Substitutions in a minibinder against RidA

The target was the bacterial enamine deaminase RidA: MTTKQLITSGSKWEPLLGYSRAVVAGNTVYVSGTCGVEADGSVAPDMYGQARRALQIINDALAQAGAGMKDVVRTRIFVTDASKFDDIAKAHGEIFGEIRPATTIVEVSKLVDAAFMVEIEAVAVL

The starting design was a minibinder of 66 residues: RKLRTYEPVDFETDKKYDTKEDLLEEAYEYARELLGDDYEPDEDITLASPLKYPGSFVWVYMRRKQ

Folding the sequences together gives this model.
């Protein structure tokens, strides 16, 4: 049987929606879709800043599983404005320029808060 | 799999560095000053930004010493 371990961020939304920050299943870590929310609840004014913060939160979750960005094999990136691709290229490239995971970038009509410009999910394999 | 607990420390600087090791050494010093002697960095999971970009950041993951 595959053992599952849940990683929590402490957010009230995790029990309300029934999701986890990340799930460790065997040697694979699935990190939930993540928006770049700062500790005080604010977000950066641009997509680069939001993407970089989202990646930092993803790395925090991976660290709890004993993993790191070096182990990431998949990213999916959902943006509200695909014309700002350069912001994503910068943020994602700063982290994954040598790691080069399988990546999807798509435009969506909305994220859960109008202030959010980008959401990122990741999968790591140990 | 054993889950781990960390105190993350965010280090950002405009200084330029010749090597990633020099950047990491400064980030570790900053993190030790912030959290004190009870903590040490986990060097395997700490992440430093590439030196080729203007500005540098390090995401230091500090763990309590055994």
């Amino acid at each position: 049987m595959t053992t599952k371990q849940l990683i929590t961020s402490g957010s009230k939304w995790e029990p309300l929606l029934g999701y986890s920050r990340a799930v460790v299943a065997g040697n694979t870590v699935y990190v939930s879709g993540t928006c770049g929310v700062e500790a005080d609840g604010s977000v950066a004014p641009d997509m680069y800043g939001q993407a970089r913060r989202a990646l930092q939160i993803i790395n925090d979750a991976l660290a709890q599983a004993g993993a790191g960005m070096k182990d990431v094999v998949r990213t999916r990136i959902f943006v509200t404005d695909a014309s700002k691709f350069d912001d994503i290229a910068k943020a994602h490239g700063e982290i994954f320029g040598e790691i080069r995971p399988a990546t999807t970038i798509v435009e969506v009509s909305k994220l859960v808060d109008a202030a959010f410009m980008v959401e990122i999910e990741a999968v790591a394999v140990l | 799999r054993k889950l781990r607990t960390y105190e993350p420390v965010d280090f950002e600087t405009d200084k330029k560095y010749d090597t990633k090791e020099d950047l990491l050494e400064e980030a570790y010093e900053y993190a030790r000053e912030l959290l004190g002697d009870d903590y040490e960095p986990d060097e395997d999971i700490t992440l430093a930004s590439p030196l080729k970009y203007p500005g540098s950041f390090v995401w230091v993951y500090m763990r309590r010493k055994q």

All structures and effects described here were computed, and none was confirmed by experiment.

The first step evaluated serine in place of binder Thr5, a loop residue without stable target contacts. This binder was predicted to bind far more weakly than the starting design, which remained the baseline. It could not be placed reliably on the target, and the contacts did not explain why.

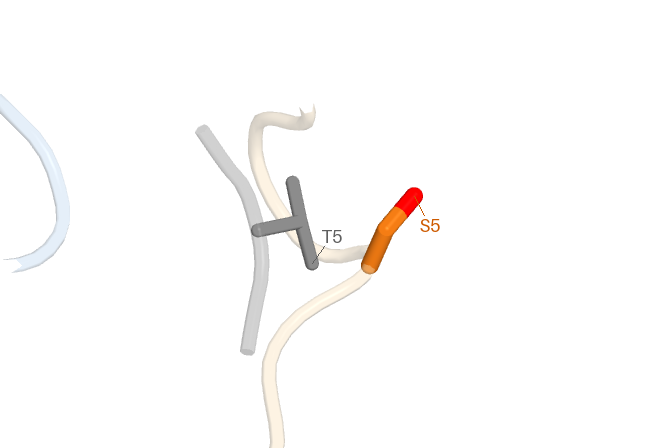
Serine in place of Thr5, overlaid on the earlier pose with no target residue in range; close-ups show old side chains in gray, new ones in orange and target residues in blue. Only one of the repeated predictions is pictured each time, with dashes for its possible hydrogen bonds; a bond that most other predictions lack is treated as absent in the text.

Tyrosine was next put in place of Leu35, a binder helix residue also lacking lasting target contacts. Predicted binding fell sharply, and no dependable complex emerged. The larger ring may have disturbed the binder's own fold.

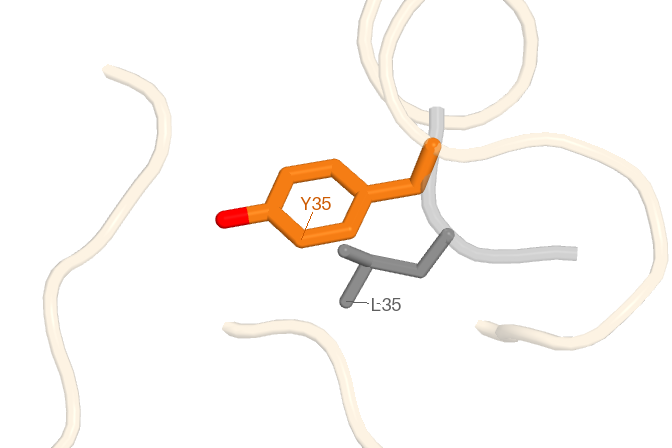
Tyrosine in place of Leu35, with no target residue near enough to draw.

Arginine then replaced binder Tyr61, a strand residue that lay against target Asn59, Asp60 and Ala63 and hydrogen-bonded to the first two. The modelled binder became much less sticky, and its position was uncertain. A flexible, charged chain probably could not reproduce the ring's combination of packing and hydrogen bonding.

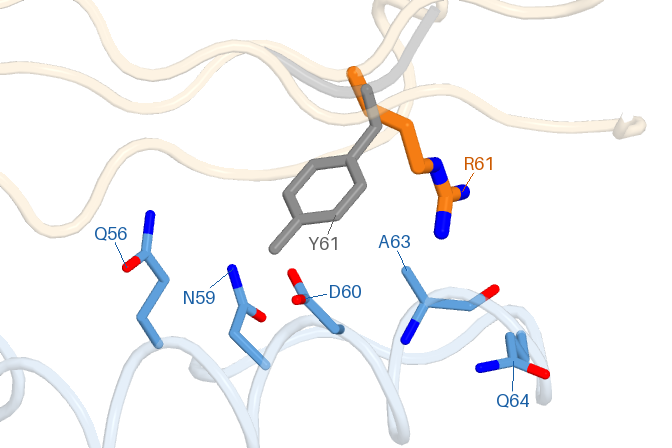
Arginine in place of Tyr61, overlaid on the earlier pose beside target Asn59, Asp60 and Ala63.

The fourth step combined serine in place of binder Leu47, which touched target Met69 and Ile95, with asparagine in place of binder Gly55, which had no regular partner. The variant showed greatly improved predicted binding and became the baseline. Ser47 hydrogen-bonded to target Asn59, while Asn55 made no persistent contact. Binder Asp44 gained a salt bridge to target Lys70, although binder Tyr61 lost its hydrogen bond to Asn59. The new hydroxyl plausibly helped, but neither substitution was tested alone.

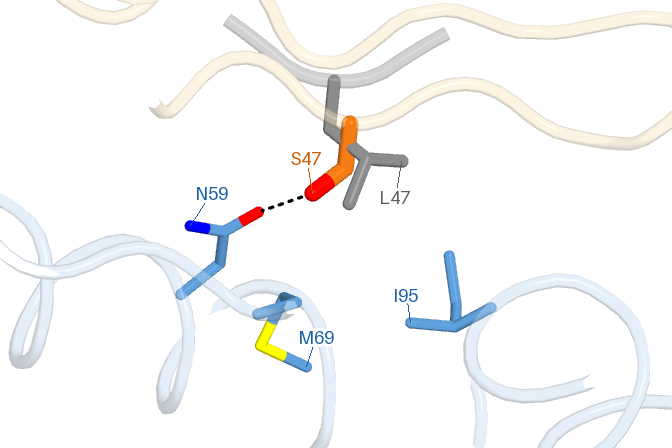
Serine in place of Leu47, with target Asn59, Met69 and Ile95.

Asparagine in place of binder Pro8 changed a strand residue that grazed target Asp60. It seemed inconsequential for predicted binding and was not kept. Asn8 hydrogen-bonded to Asp60, but the salt bridge to target Lys70 disappeared, perhaps offsetting the gain.

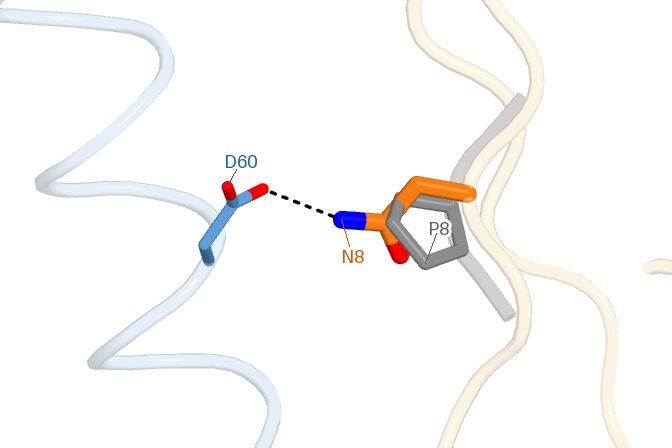
Asparagine in place of Pro8, with target Asp60.

The next step evaluated histidine in place of binder Pro50, which rested on target Glu94, and threonine in place of binder Tyr61, which covered target Asn59, Asp60 and Ala63. This binder was expected to bind far more weakly than the baseline. His50 only brushed Glu94, Thr61 scarcely reached Ala63, and the binder shifted, losing contacts near its N-terminus. Removal of the ring was a likely contributor, though the two effects could not be separated.

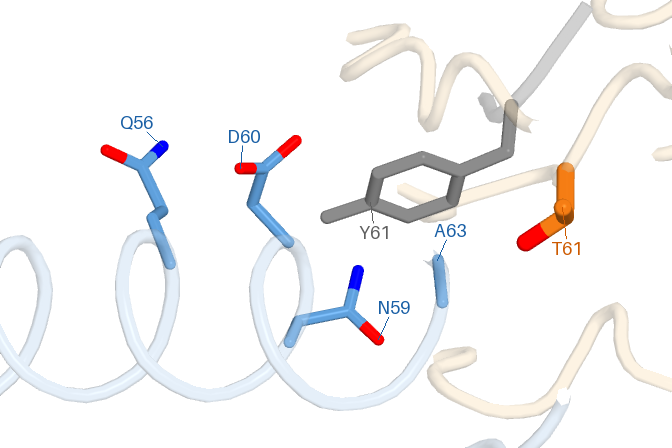
Threonine in place of Tyr61, with target Gln56, Asn59, Asp60 and Ala63.

Isoleucine in place of binder Ala48, which skimmed target Glu94, was paired with serine in place of binder Phe57, which pressed against target Arg52, Glu94 and Ile95. Together they rendered the binder far less sticky in the prediction, leaving no trustworthy arrangement. Lost aromatic packing may have been responsible, but Ile48 could also have contributed.

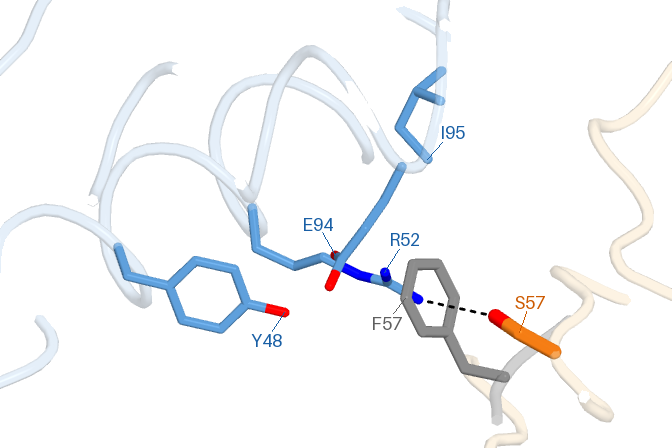
Serine in place of Phe57, with target Tyr48, Arg52, Glu94 and Ile95.

Phenylalanine was tried in place of binder Ser47, a hydrogen-bond partner of target Asn59. The variant showed greatly reduced predicted binding. Phe47 touched target Met69 and Ile95, as leucine had, suggesting that hydrophobic bulk in this loop was worth less than a small hydrogen-bonding group.

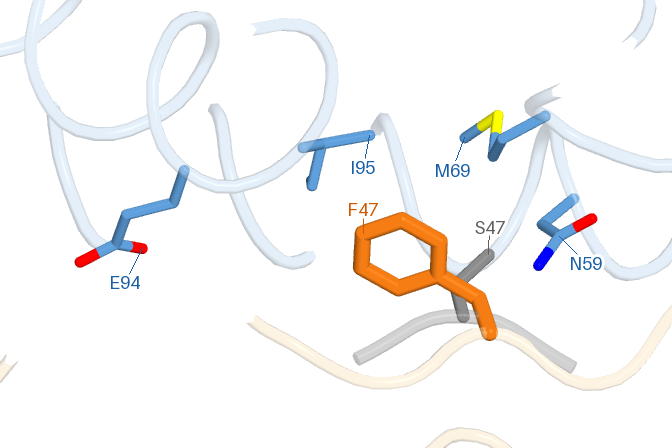
Phenylalanine in place of Ser47, with target Asn59, Met69, Glu94 and Ile95.

Asparagine in place of binder Lys52 altered a loop residue that formed a salt bridge with target Glu94. The substitution appeared unfavorable to computed binding. Asn52 found no steady partner, probably because it lacked lysine's reach and positive charge, and the bridge to target Lys70 was lost too.

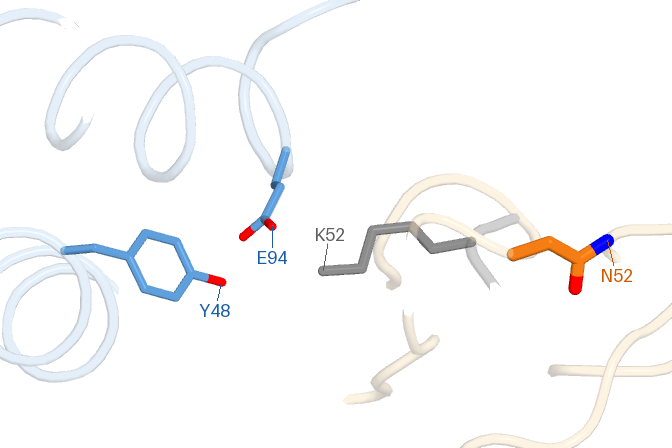
Asparagine in place of Lys52, with target Tyr48 and Glu94.

The tenth step evaluated threonine in place of binder Ser47, whose hydroxyl engaged target Asn59. This binder was predicted to bind about as strongly as the baseline, and serine was retained. Thr47 preserved the hydrogen bond and added contact with target Ile95, suggesting that the hydroxyl mattered and the extra methyl group was merely tolerated.

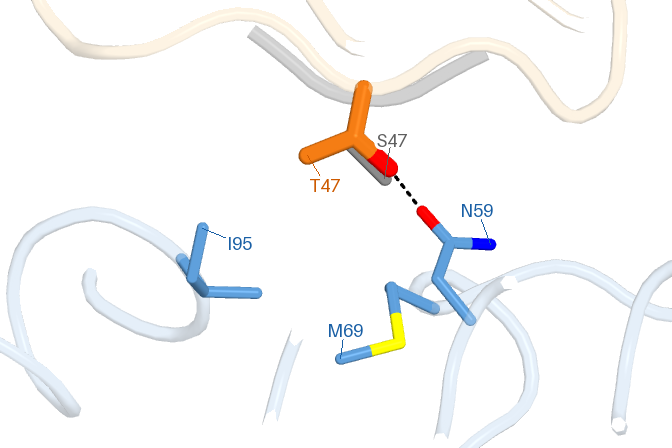
Threonine in place of Ser47, with target Asn59, Met69 and Ile95.

Lysine in place of binder Ile45, which lay on target Ala63, Ala67 and Gly68, accompanied phenylalanine in place of binder Ser47, the partner of target Asn59. Computed binding dropped steeply, and the complex was poorly defined. Since Phe47 alone had already been very costly, the lysine's share remained unknown.

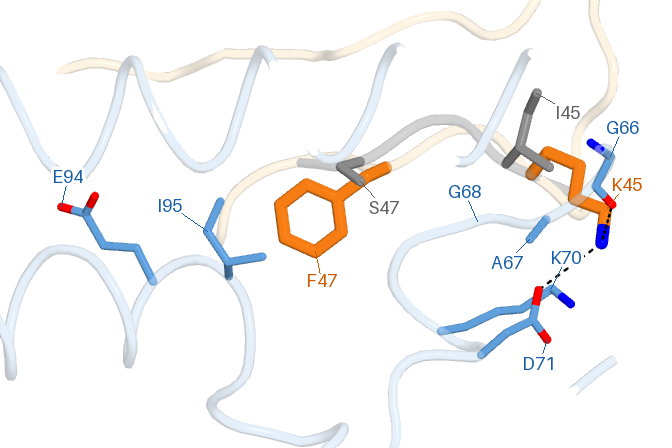
Lysine in place of Ile45 and phenylalanine in place of Ser47, with target residues including Ala67, Gly68, Lys70 and Ile95.

Isoleucine then replaced binder Phe57, the strand residue against target Arg52, Glu94 and Ile95. This left the modelled binder much less sticky. Ile57 kept the first two contacts but missed Ile95, and new salt bridges elsewhere did not compensate. The site apparently needed the breadth of a ring as well as hydrophobicity.

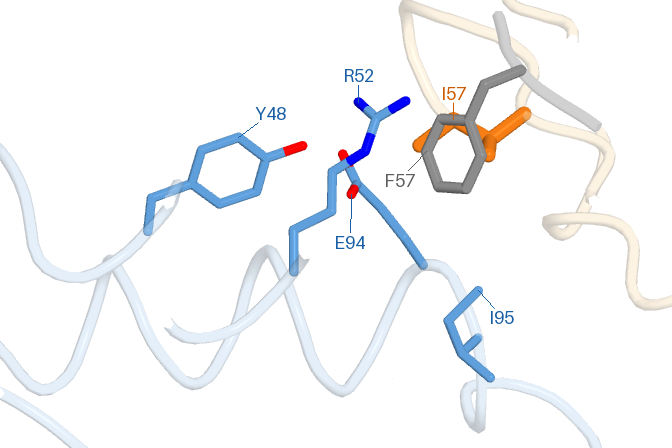
Isoleucine in place of Phe57, with target Tyr48, Arg52, Glu94 and Ile95.

Asparagine in place of binder Ser47 exchanged the hydroxyl bonded to target Asn59 for an amide. The variant showed reduced predicted binding. Asn47 leaned on target Met69 without making that hydrogen bond, so polarity alone seemed insufficient without suitable length and geometry.

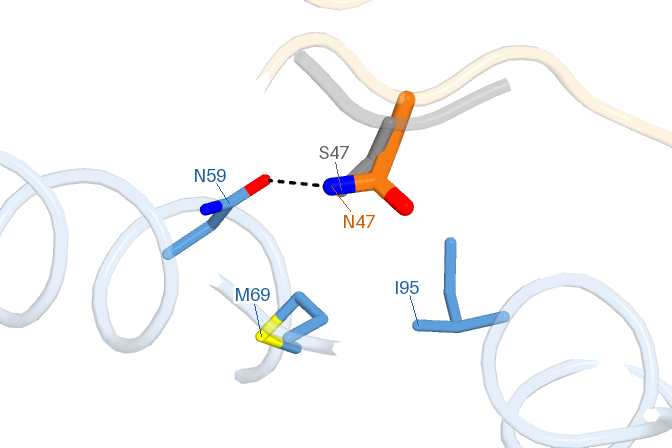
Asparagine in place of Ser47, with target Asn59, Met69 and Ile95.

Valine in place of binder Ile45 shortened the side chain over target Ala63, Ala67 and Gly68. It appeared favorable to predicted binding and was carried into the baseline. Val45 still touched both alanines and gained a backbone hydrogen bond to target Asn59, although the bridge to target Lys70 lapsed. The smaller residue may have let the loop settle closer to the target helix.

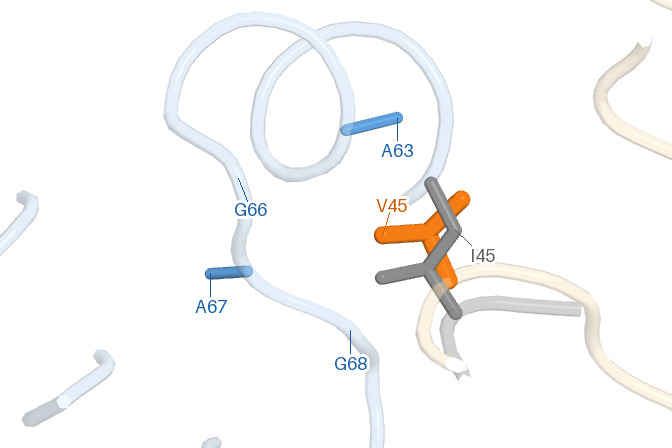
Valine in place of Ile45, with target Ala63, Gly66, Ala67 and Gly68.

The following step evaluated aspartate in place of binder Glu12, salt-bridged to target Arg52, with histidine in place of binder Val45, which contacted target Asn59, Ala63 and Ala67. This binder was predicted to bind far more weakly and had no reliable placement. Either the shorter acid or crowding by the histidine ring could have been responsible.

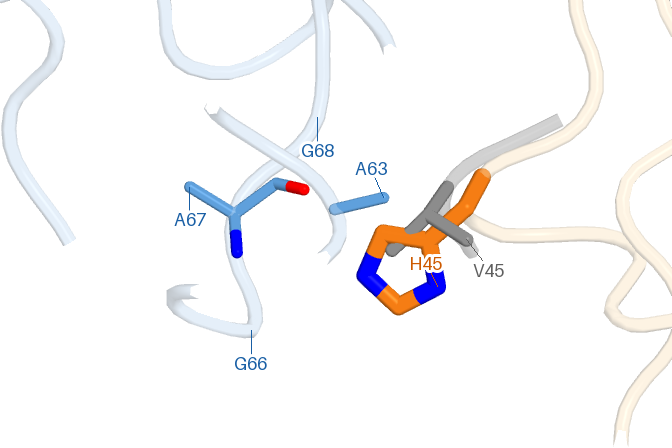
Histidine in place of Val45, with target Ala63, Gly66, Ala67 and Gly68.

Glutamate in place of binder Asp10 was combined with phenylalanine in place of binder Ser47; the old residues hydrogen-bonded to target Gln56 and Asn59, respectively. Predicted binding went down. Glu10 formed a salt bridge with target Arg52, while Phe47 again met target Met69 and Ile95. The decline was consistent with phenylalanine's earlier effect, leaving that of glutamate unresolved.

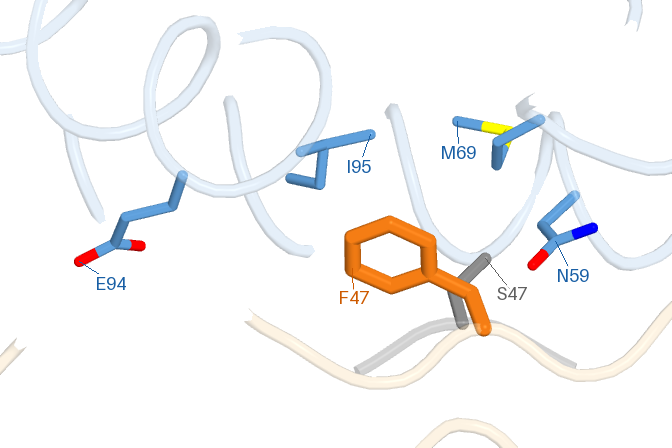
Phenylalanine in place of Ser47, beside target Asn59, Met69, Glu94 and Ile95.

Asparagine was put in place of binder Pro50, the loop residue resting on target Glu94. It rendered the modelled binder stickier and joined the baseline. Asn50 kept that contact and added a hydrogen bond between its backbone and that of Glu94, while binder Tyr53 gained contacts with target Lys90 and Gly93. Proline is rigid and lacks a backbone amide hydrogen, so its replacement may have permitted this pairing, although histidine had not achieved it in the earlier double substitution.

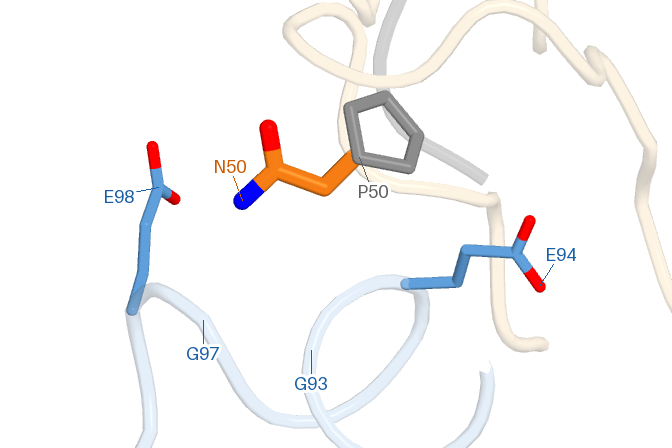
Asparagine in place of Pro50, with target Gly93, Glu94, Gly97 and Glu98.

Arginine was introduced in place of both binder Lys2, which grazed target Gln64, and binder Tyr53, which spanned target Lys90, Gly93 and Glu94. The variant showed reduced predicted binding and was not kept. Arg2 remained marginal, Arg53 retained only Lys90, and binder Asn55 lost the hydrogen bonds it had by then formed with target Tyr48 and Glu94. Loss of the flat ring seemed the likelier cause, though it was not isolated.

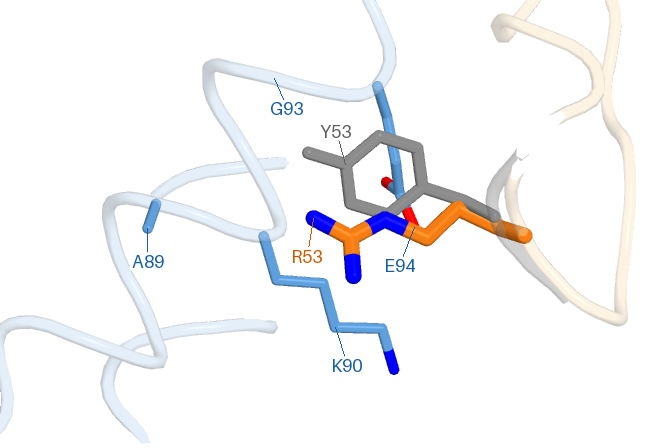
Arginine in place of Tyr53, with target Ala89, Lys90, Gly93 and Glu94.

The best design carried Val45, Ser47, Asn50 and Asn55 and was predicted to bind far more strongly than the starting design: RKLRTYEPVDFETDKKYDTKEDLLEEAYEYARELLGDDYEPDEDVTSASNLKYPNSFVWVYMRRKQ

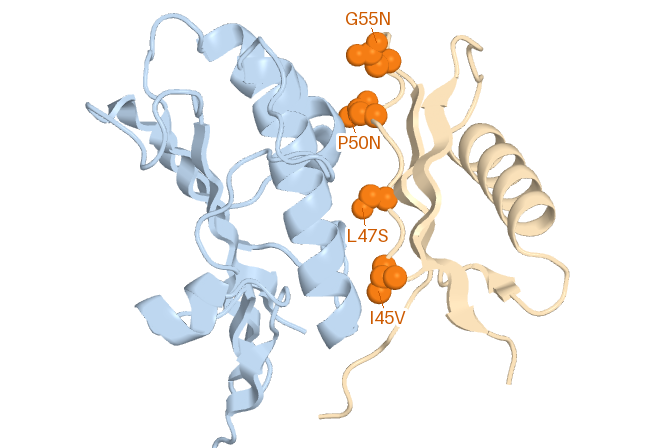
The final complex, with the target in pale blue, the binder in pale orange and the substituted side chains as orange spheres.

Overall, the predictions favored an aromatic binder strand, with Phe57 against target Arg52 and Ile95, the unvaried Trp59 over target Leu55, Gln56, Asn59 and Ile95, and Tyr61 on target Asn59, Asp60 and Ala63. In the neighboring binder loop they favored a compact hydrophobic residue at position 45, serine or threonine at 47 for bonding to target Asn59, and asparagine at 50 and lysine at 52 near target Glu94. Binder Asp10, Glu12, Tyr53 and Asn55 supplied further contacts whose individual worth was not established. The predictions disfavored replacing the ring at 57 or 61 with a nonaromatic side chain, placing phenylalanine or asparagine at 47, and removing the charge at 52. They also counselled caution at binder positions 5 and 35, where substitutions were costly despite the absence of stable target contacts.